Q: An arginine on a helix of the biofilm growth-associated repressor touches both chains of this antibody Fv. How should I read substitutions around that site?

Target: MNTYSDQDFESMAQALSALSHDNRLRIVHWLAKPEQHFPPQVDGDLVSDGVCVGFITEKIGLKQPTVTNHMKVLQEAGLVKSKRIKNWVFYKLQEDRLRHLLESVHVLTGSKHST

Starting Fv: VH: EVQLVESGGGLVQPGGSLRLSCAASGFTFSDFAMNWVRQAPGKGLEWVGEIGAKMMKYTTHYAESVKGRFTISRDDSKNSLYLQMNSLKTEDTAVYYCARLGLGNTDTDNPEERMAPWGQGTTVTVSS VL: DIVMTQTPLSLSVTPGQPASISCKSSQSLVNVFGVTDLNWVLQKPGQSPQRLIYEVSKRDSGVPDRFSGSGSGTDFTLKISRVEAEDVGVYYCMQAQNGMTFGQGTKLEIK

Co-folded model of the target and the binder:
């Protein structure tokens, strides 16, 4: 990406704002390596389907409506995606999107991408 | 059932004003960006503008052809989208659609969230 | 502004035969997330538009698999492997990377 539009700056700002919260960073960290942080699920696979909102809620120690709002902020910014299985919602990190976003922010400084 | 229903179209003289409405149902309206798209008689589709969701602080963007004359707004408590059209020109004659478009709907595995619903359209005629 | 150019503007196809529509953008449609925001929209006669394809090649719910999208960067293609009578209408490519811009449309008719 060599030229940024106003919408590109708005998208980068929204995504960086979504990451600008300690609890959302904890959630991103856990979702990047879900099998290291969560037990096996009865419904839904941790890697292919994602982590159910109940497991995220239990680990972070907040009320579920608060966790659901954090997940909506991340999802609206394009950093996570959701899937519904039965009565449960599962969340999965969009690792490639996060990586591309961070590279785009890095390019704003004129720095060369090393990889 | 997801529905978008436009209203408020009609005949108006050049230089006049008109306000269109779009009533949304069947989804959480406040979670989605909303768009206006128009189609002049016998012509293709032309984007008019968008208004972001609540979490995007309702930011608006407009096509150059309408910038400064049209204003998009929304009322999430009424599940309603609006288009205020001022200083209307004969070139603004078209069917106006409201639509739920954009990337937010494509970021999930849920089929219902991979929808891009359009309304039936409302006709605006700008003529002497 | 991103200009979207479609070819052909009109297409007449015998039922059961393939159809192909090209779309070129004046600049890259890849956004800051690495996602290519190119869509295909169909407007059947007398109906509102409906999206068929998003992110170049992903089909919306209920879209038959005879519709396929491909391309990258600035060059994109919609293919219909076997045209059916219900496929009649005007097909638009649409970018949503910076504002939204539609191509001119391609009218598909049955011979």
């Amino acid at each position: 990406m060599n030229t940024y539009s106003d919408q590109d700056f708005e998208s980068m700002a929204q995504a960086l704002s979504a990451l600008s919260h300690d609890n959302r960073l904890r959630i991103v960290h856990w979702l990047a390596k879900p099998e290291q942080h969560f037990p096996p699920q009865v419904d839904g696979d941790l890697v292919s389907d994602g982590v159910c909102v109940g497991f995220i809620t239990e680990k972070i120690g907040l009320k579920q409506p608060t966790v659901t709002n954090h997940m909506k902020v991340l999802q609206e910014a394009g950093l996570v995606k959701s899937k519904r299985i039965k009565n449960w919602v599962f969340y999965k990190l969009q690792e490639d999107r996060l990586r591309h976003l961070l590279e785009s922010v890095h390019v704003l400084t004129g720095s060369k991408h090393s990889t | 059932e997801v529905q978008l229903v436009e209203s408020g179209g009609g005949l108006v003289q050049p230089g006049g004003s008109l306000r269109l409405s779009c009533a949304a149902s069947g989804f959480t309206f406040s979670d989605f960006a909303m768009n206006w798209v128009r189609q002049a008689p016998g012509k293709g589709l032309e984007w008019v503008g968008e208004i972001g969701a609540k979490m995007m602080k309702y930011t608006t963007h407009y096509a150059e052809s309408v910038k400064g004359r049209f204003t998009i707004s929304r009322d999430d408590s009424k599940n309603s989208l609006y288009l205020q059209m001022n200083s209307l020109k004969t070139e603004d004659t078209a069917v106006y659609y409201c639509a739920r478009l954009g990337l937010g709907n494509t970021d999930t595995d849920n089929p219902e969230e991979r929808m891009a619903p359009w309304g039936q359209g409302t006709t605006v005629t700008v003529s002497s | 502004d991103i200009v979207m150019t479609q070819t052909p503007l009109s297409l007449s196809v015998t039922p059961g035969q393939p159809a192909s529509i090209s779309c070129k953008s004046s600049q890259s449609l890849v956004n800051v997330f690495g996602v290519t925001d190119l869509n295909w929209v169909l407007q059947k006669p007398g109906q509102s538009p409906q999206r068929l394809i998003y992110e170049v090649s992903k089909r919306d719910s209920g879209v038959p698999d005879r519709f396929s999208g491909s391309g990258s960067g600035t060059d994109f293609t919609l293919k219909i492997s076997r045209v059916e009578a219900e496929d009649v209408g005007v097909y638009y490519c649409m970018q949503a990377q910076n504002g939204m811009t539609f191509g001119q449309g391609t009218k598909l008719e049955i011979k």

A: Structures and outcomes alike come from comparing computer predictions, with nothing measured. Numbering runs sequentially along each chain; binder residues carry VH or VL, and the rest are the target's. Each design modifies the incumbent, the best so far, and is judged against it.

Q: Does VL V32L/N98L hurt binding?

A: Yes, it hurts predicted binding. VL Val32 nestles among Tyr4, Asp8, Met12 and Ser104, while VL Asn98 rests on Ser5. The variant has no reliable pose. Leucine may crowd the valine's niche, but either substitution could be responsible.

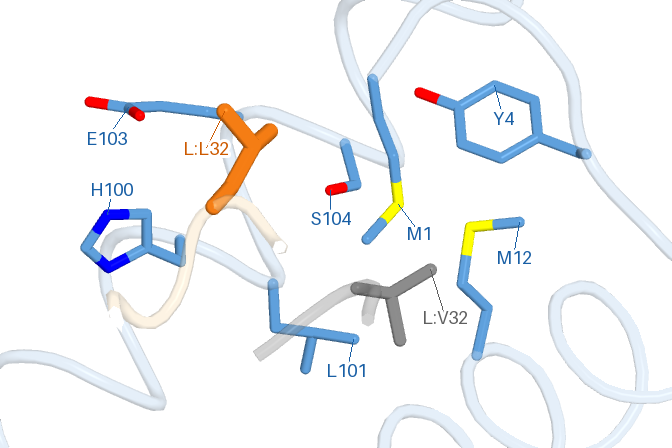
VL V32L overlaid on the incumbent's pose near Met12 and Leu101, with the old side chain gray, the new orange and target residues blue. Dashes in these pictures mark polar contacts in a single prediction; the text counts only contacts that most of the models share.

Q: Assess whether VH D109S with VL V35D damages binding.

A: It does; modelled binding suffers. VH Asp109 forms salt bridges with Lys81 and Lys83, and VL Val35 lies against Arg97. Serine lacks the charge for those bridges, a plausible cost, though the new pose is uncertain.

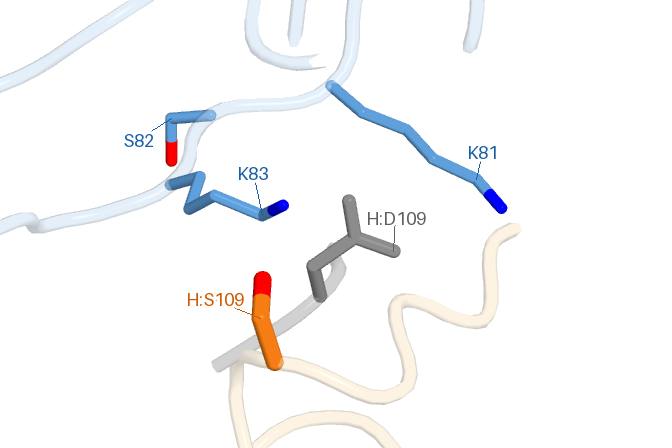
VH D109S beside Lys81, Ser82 and Lys83.

Q: Should I prioritize VH E113R with VL V32W?

A: No, deprioritize it; expected binding falls. VH Glu113 only grazes Gln75, whereas VL Val32 is closely surrounded. That makes tryptophan's bulk the likelier culprit, but no dependable pose confirms it.

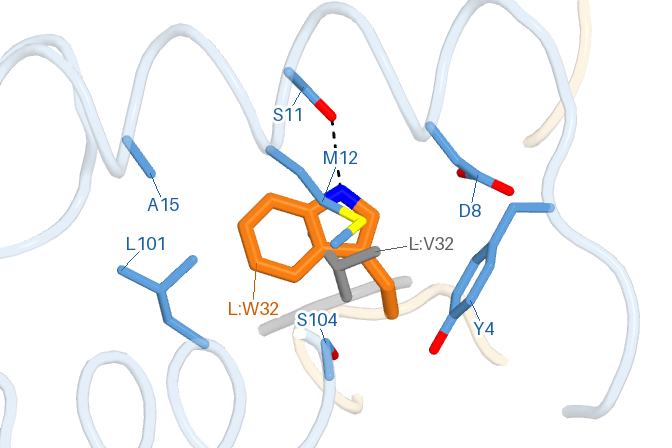
VL V32W among Tyr4, Met12, Leu101 and Ser104.

Q: Does VL V32M/G99Q weaken binding?

A: Yes, in the prediction. The backbone of VL Gly99 hydrogen-bonds to Gln7, and that of VL Val32 to Leu101 and Ser104. Longer side chains might disturb either close approach, though the variant cannot be placed with confidence.

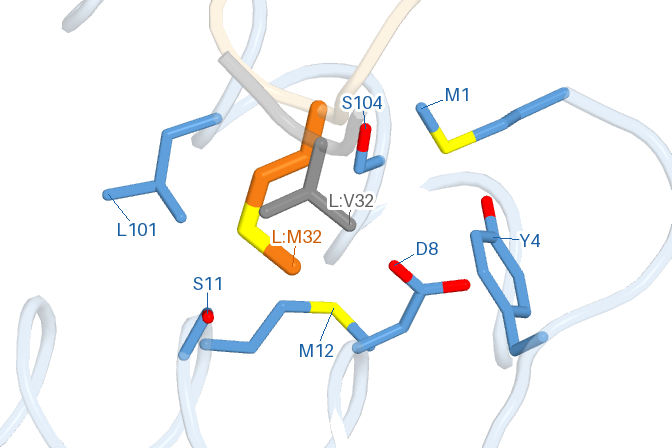
VL V32M superimposed on the incumbent's pose near Met12 and Ser104.

Q: Assess whether VL V30D/V35E damages binding.

A: It does; computed binding suffers. VL Val30 brushes Met1 and VL Val35 leans on Arg97. An acid near arginine sounds attractive, but two new charges may be costly to strip of water. The resulting pose is unresolved.

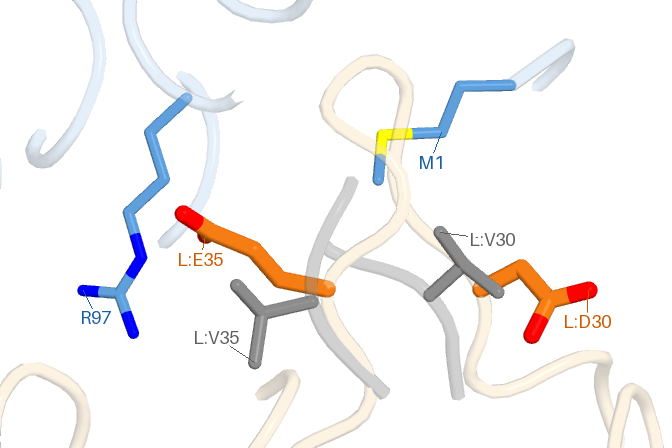
VL V30D/V35E laid onto the incumbent's pose beside Met1 and Arg97.

Q: Should I prioritize VH T106F/D107Q?

A: Yes; predicted binding rises sharply, making this the incumbent. VH Thr106 scarcely reaches Arg97, whereas phenylalanine lies against Gln75 and Glu76. VH Gln107 trades aspartate's Arg97 salt bridge for packing against Gly78, Lys81 and Arg97, plus backbone hydrogen bonds to Gln75 and Ser82. VH Asn105 also gains bonds to Ser11 and Gln14. A broader fit apparently outweighs one charge pair, though neither substitution can be credited alone.

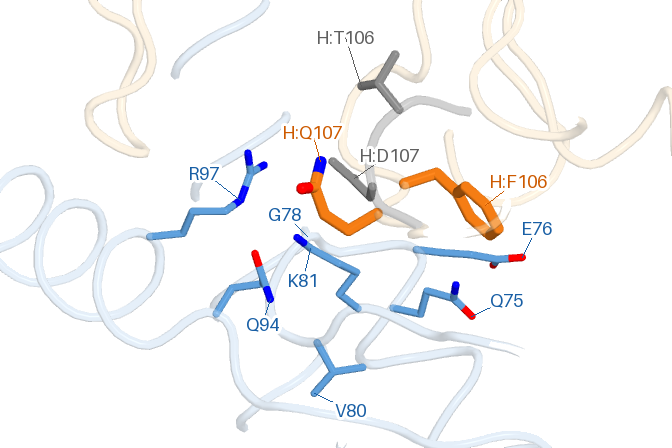
VH T106F/D107Q with Gln75, Glu76, Lys81 and Arg97.

Q: Does VL Q97K hurt binding?

A: No, it helps greatly in the model and carries forward. Glutamine's hydrogen bond to Asp8 becomes a salt bridge from lysine, suggesting that this helix rewards a complementary charge. Elsewhere, a backbone pairing of VH Gln107 shifts from Ser82 to Gln75.

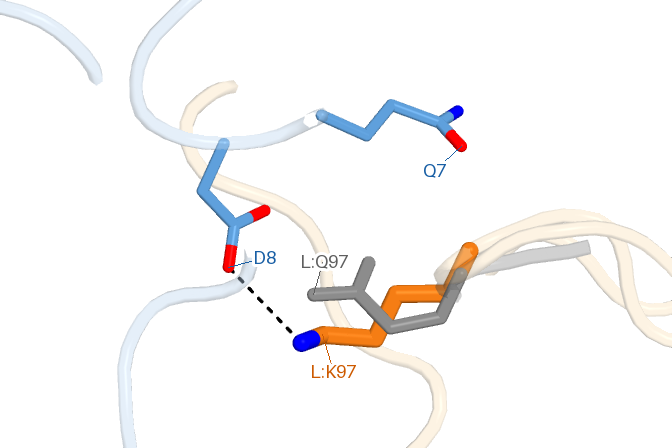
VL Q97K beside Gln7 and Asp8.

Q: Assess whether VH Q107R damages binding.

A: It does; predicted binding suffers badly. Arginine gains a salt bridge with Glu76 but abandons glutamine's packing against Gly78, Lys81 and Arg97. VH Asn105 also loses Ser11, Gln14 and Ala77, so the new bridge seems to come at the expense of the loop's fit.

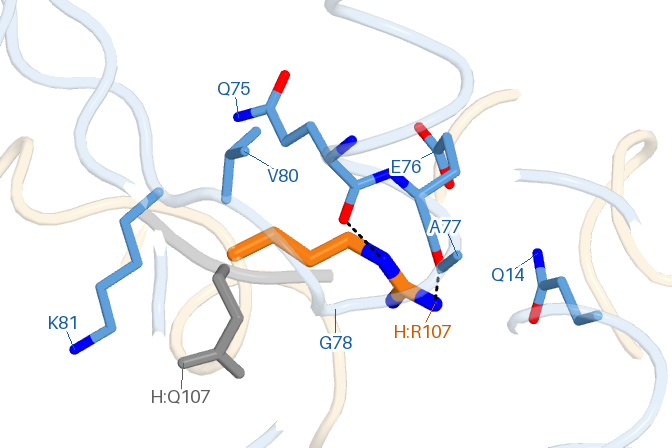
VH Q107R near Gln75, Glu76 and Gly78.

Q: Should I prioritize VH M56K with VL M100Y?

A: Yes; computed binding rises, and both join the incumbent. VH Met56 rests against Glu10 and Gln14, while lysine hydrogen-bonds to Gln14, perhaps suiting this polar patch better. Neither residue at VL 100 touches the target consistently, although an indirect contribution remains possible.

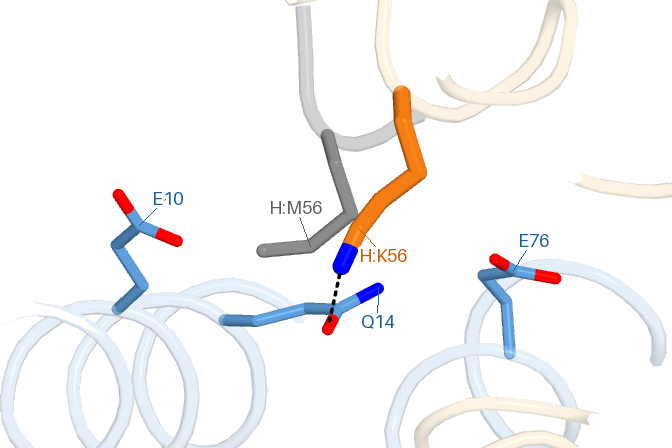
VH M56K with Glu10, Gln14 and Glu76.

Q: Does VL F33Q/K97L hurt binding?

A: Yes, modelled binding drops steeply. VL Gln33 keeps phenylalanine's contacts with Arg97 and Leu101 and adds hydrogen bonds. VL Leu97, however, loses the Asp8 salt bridge and a backbone bond to Gln7. Given lysine's benefit on its own, its removal probably matters.

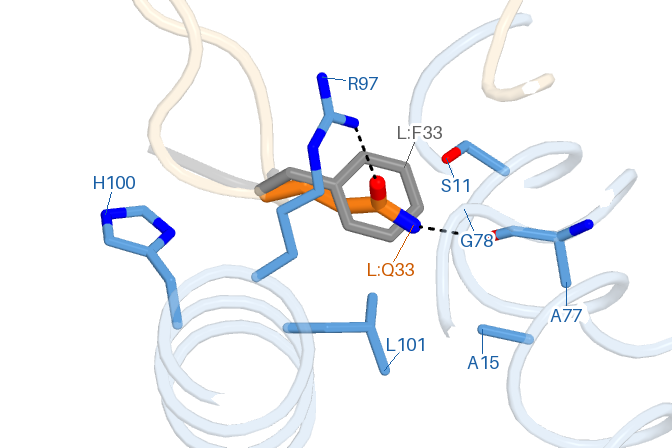
VL F33Q among Ala77, Arg97 and Leu101.

Q: Assess whether VH K56N with VL V32Q damages binding.

A: It does; expected binding suffers severely, and no trustworthy pose emerges. Asparagine may be too short to keep the bond from VH Lys56 to Gln14, while VL Gln32 brings a polar amide where valine meets hydrophobic Met12 and Leu101.

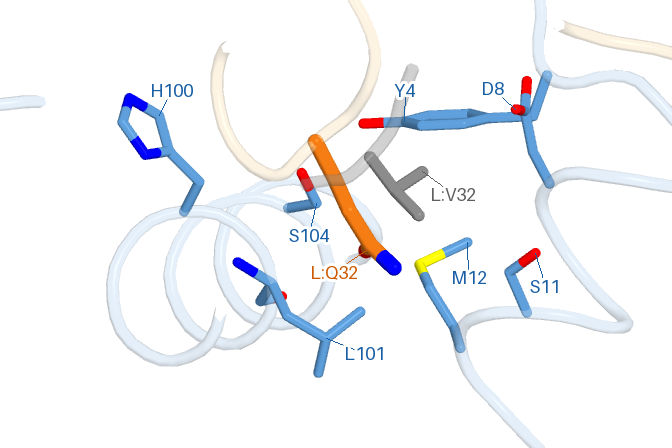
VL V32Q overlaid on the incumbent's pose near Met12 and Leu101.

Q: Should I prioritize VL V32W/V35Y?

A: No; predicted binding falls a long way. Tryptophan keeps valine's packing partners and adds Ser11, and tyrosine turns a glancing Arg97 contact into packing. Yet VL 32 loses its backbone bond to Leu101, VL Phe33 leaves Leu101, and bonds from VH Asn105 to Gln14 and VL Ala96 to Gln7 disappear. The extra bulk may displace its neighbours.

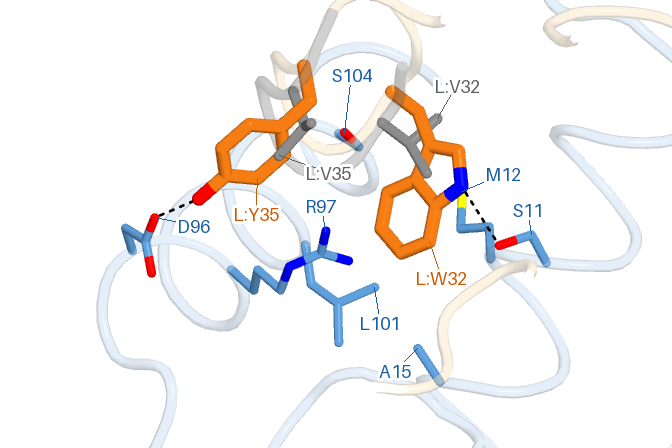
VL V32W/V35Y with Ser11, Met12, Arg97 and Leu101.

Q: Does VH F106T with VL G34N hurt binding?

A: Yes, it hurts computed binding. Threonine still meets Gln75 and Glu76, asparagine settles against His100 where glycine hardly reaches, and the VH loop gains hydrogen bonds. These contacts don't explain the decline, though the lost aromatic surface might.

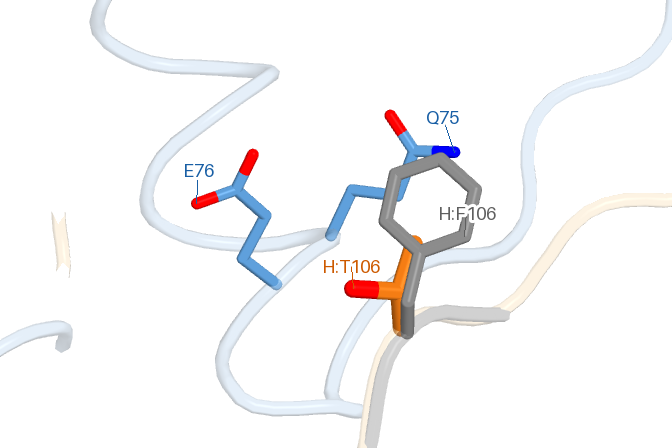
VH F106T against Gln75 and Glu76.

Q: Assess whether VH K54A damages binding.

A: It doesn't; modelled binding is stable, and the incumbent stays. Neither lysine nor alanine keeps a lasting contact with the target, so this side chain appears dispensable.

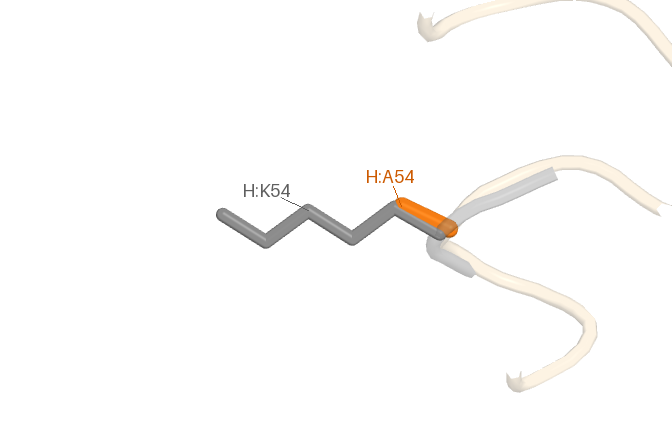
VH K54A, with no target residue close enough to draw.

Q: Should I prioritize VH Q107D/N110H?

A: No; expected binding falls sharply. Aspartate restores the Arg97 salt bridge but leaves Gly78. Histidine rests on Arg84, giving up asparagine's Lys83 packing and its bond to the Arg84 backbone. VH Asn105 loses bonds to Gln14 and Gly78, and VH Glu112 its Arg84 bridge. Again, one charge pair seems poor compensation for a disrupted loop.

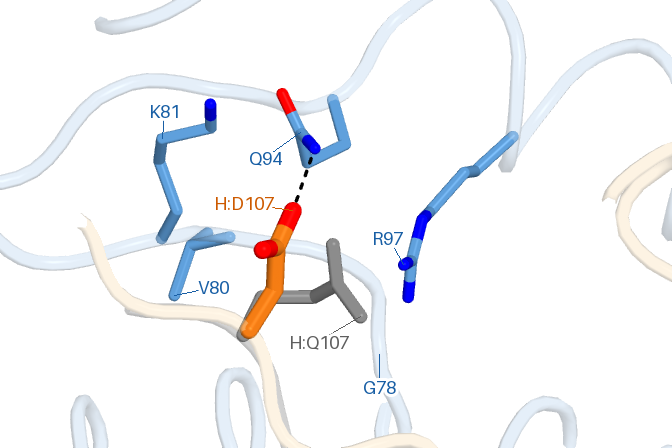
VH Q107D near Gly78, Lys81, Gln94 and Arg97.

Q: Does VH D31K hurt binding?

A: No, predicted binding is essentially unchanged, and the incumbent stays. Aspartate's salt bridge with Lys72 disappears and lysine merely skims Glu76, suggesting that this bridge contributes little.

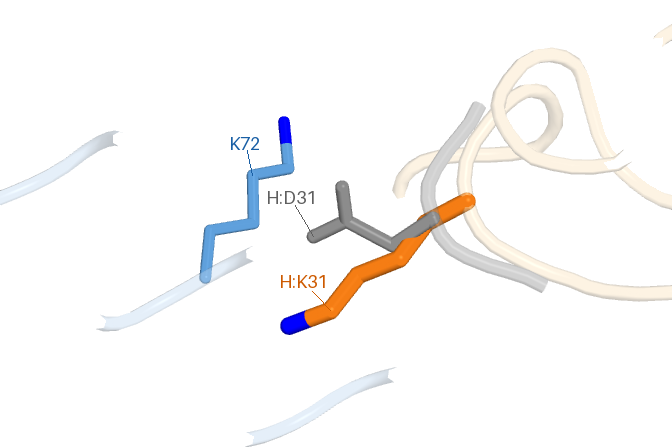
VH D31K beside Lys72.

Q: Which design ranks best overall?

A: The one carrying VH M56K/T106F/D107Q and VL Q97K/M100Y. It is predicted to bind far better than the start, with a confidently modelled interface.

Its sequence: VH: EVQLVESGGGLVQPGGSLRLSCAASGFTFSDFAMNWVRQAPGKGLEWVGEIGAKMKKYTTHYAESVKGRFTISRDDSKNSLYLQMNSLKTEDTAVYYCARLGLGNFQTDNPEERMAPWGQGTTVTVSS VL: DIVMTQTPLSLSVTPGQPASISCKSSQSLVNVFGVTDLNWVLQKPGQSPQRLIYEVSKRDSGVPDRFSGSGSGTDFTLKISRVEAEDVGVYYCMQAKNGYTFGQGTKLEIK

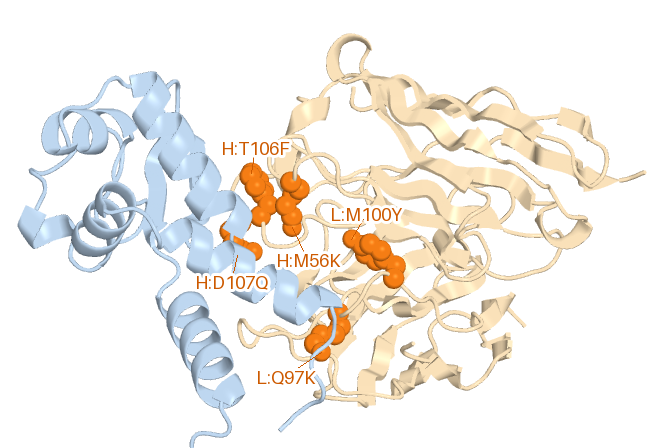
The whole complex, with the target pale blue, the binder pale orange and side chains that differ from the start as orange spheres.

Q: What does this target want from a binder?

A: The predictions favor a positive charge at VL 97 facing Asp8, and a broadly seated CDR-H3: aromatic VH Phe106 against Gln75 and Glu76, with neutral VH Gln107 against Gly78, Lys81 and Arg97. Around them, the preferred design has hydrogen bonds from VH Lys56, Asn105 and Asn110, and acids at VH 109 and 112 for Lys81 and Arg84. Compact, hydrophobic VL Val32 appears to suit Met12 and Leu101.

They disfavor arginine at VH 107. Designs with aspartate there, larger residues at VL 32 or acids at VL 35 also rank lower, though always with a second substitution present. VH 31 and 54 tolerate the changes tried. Across this site, an added contact seems worthwhile mainly when the surrounding loops keep their fit.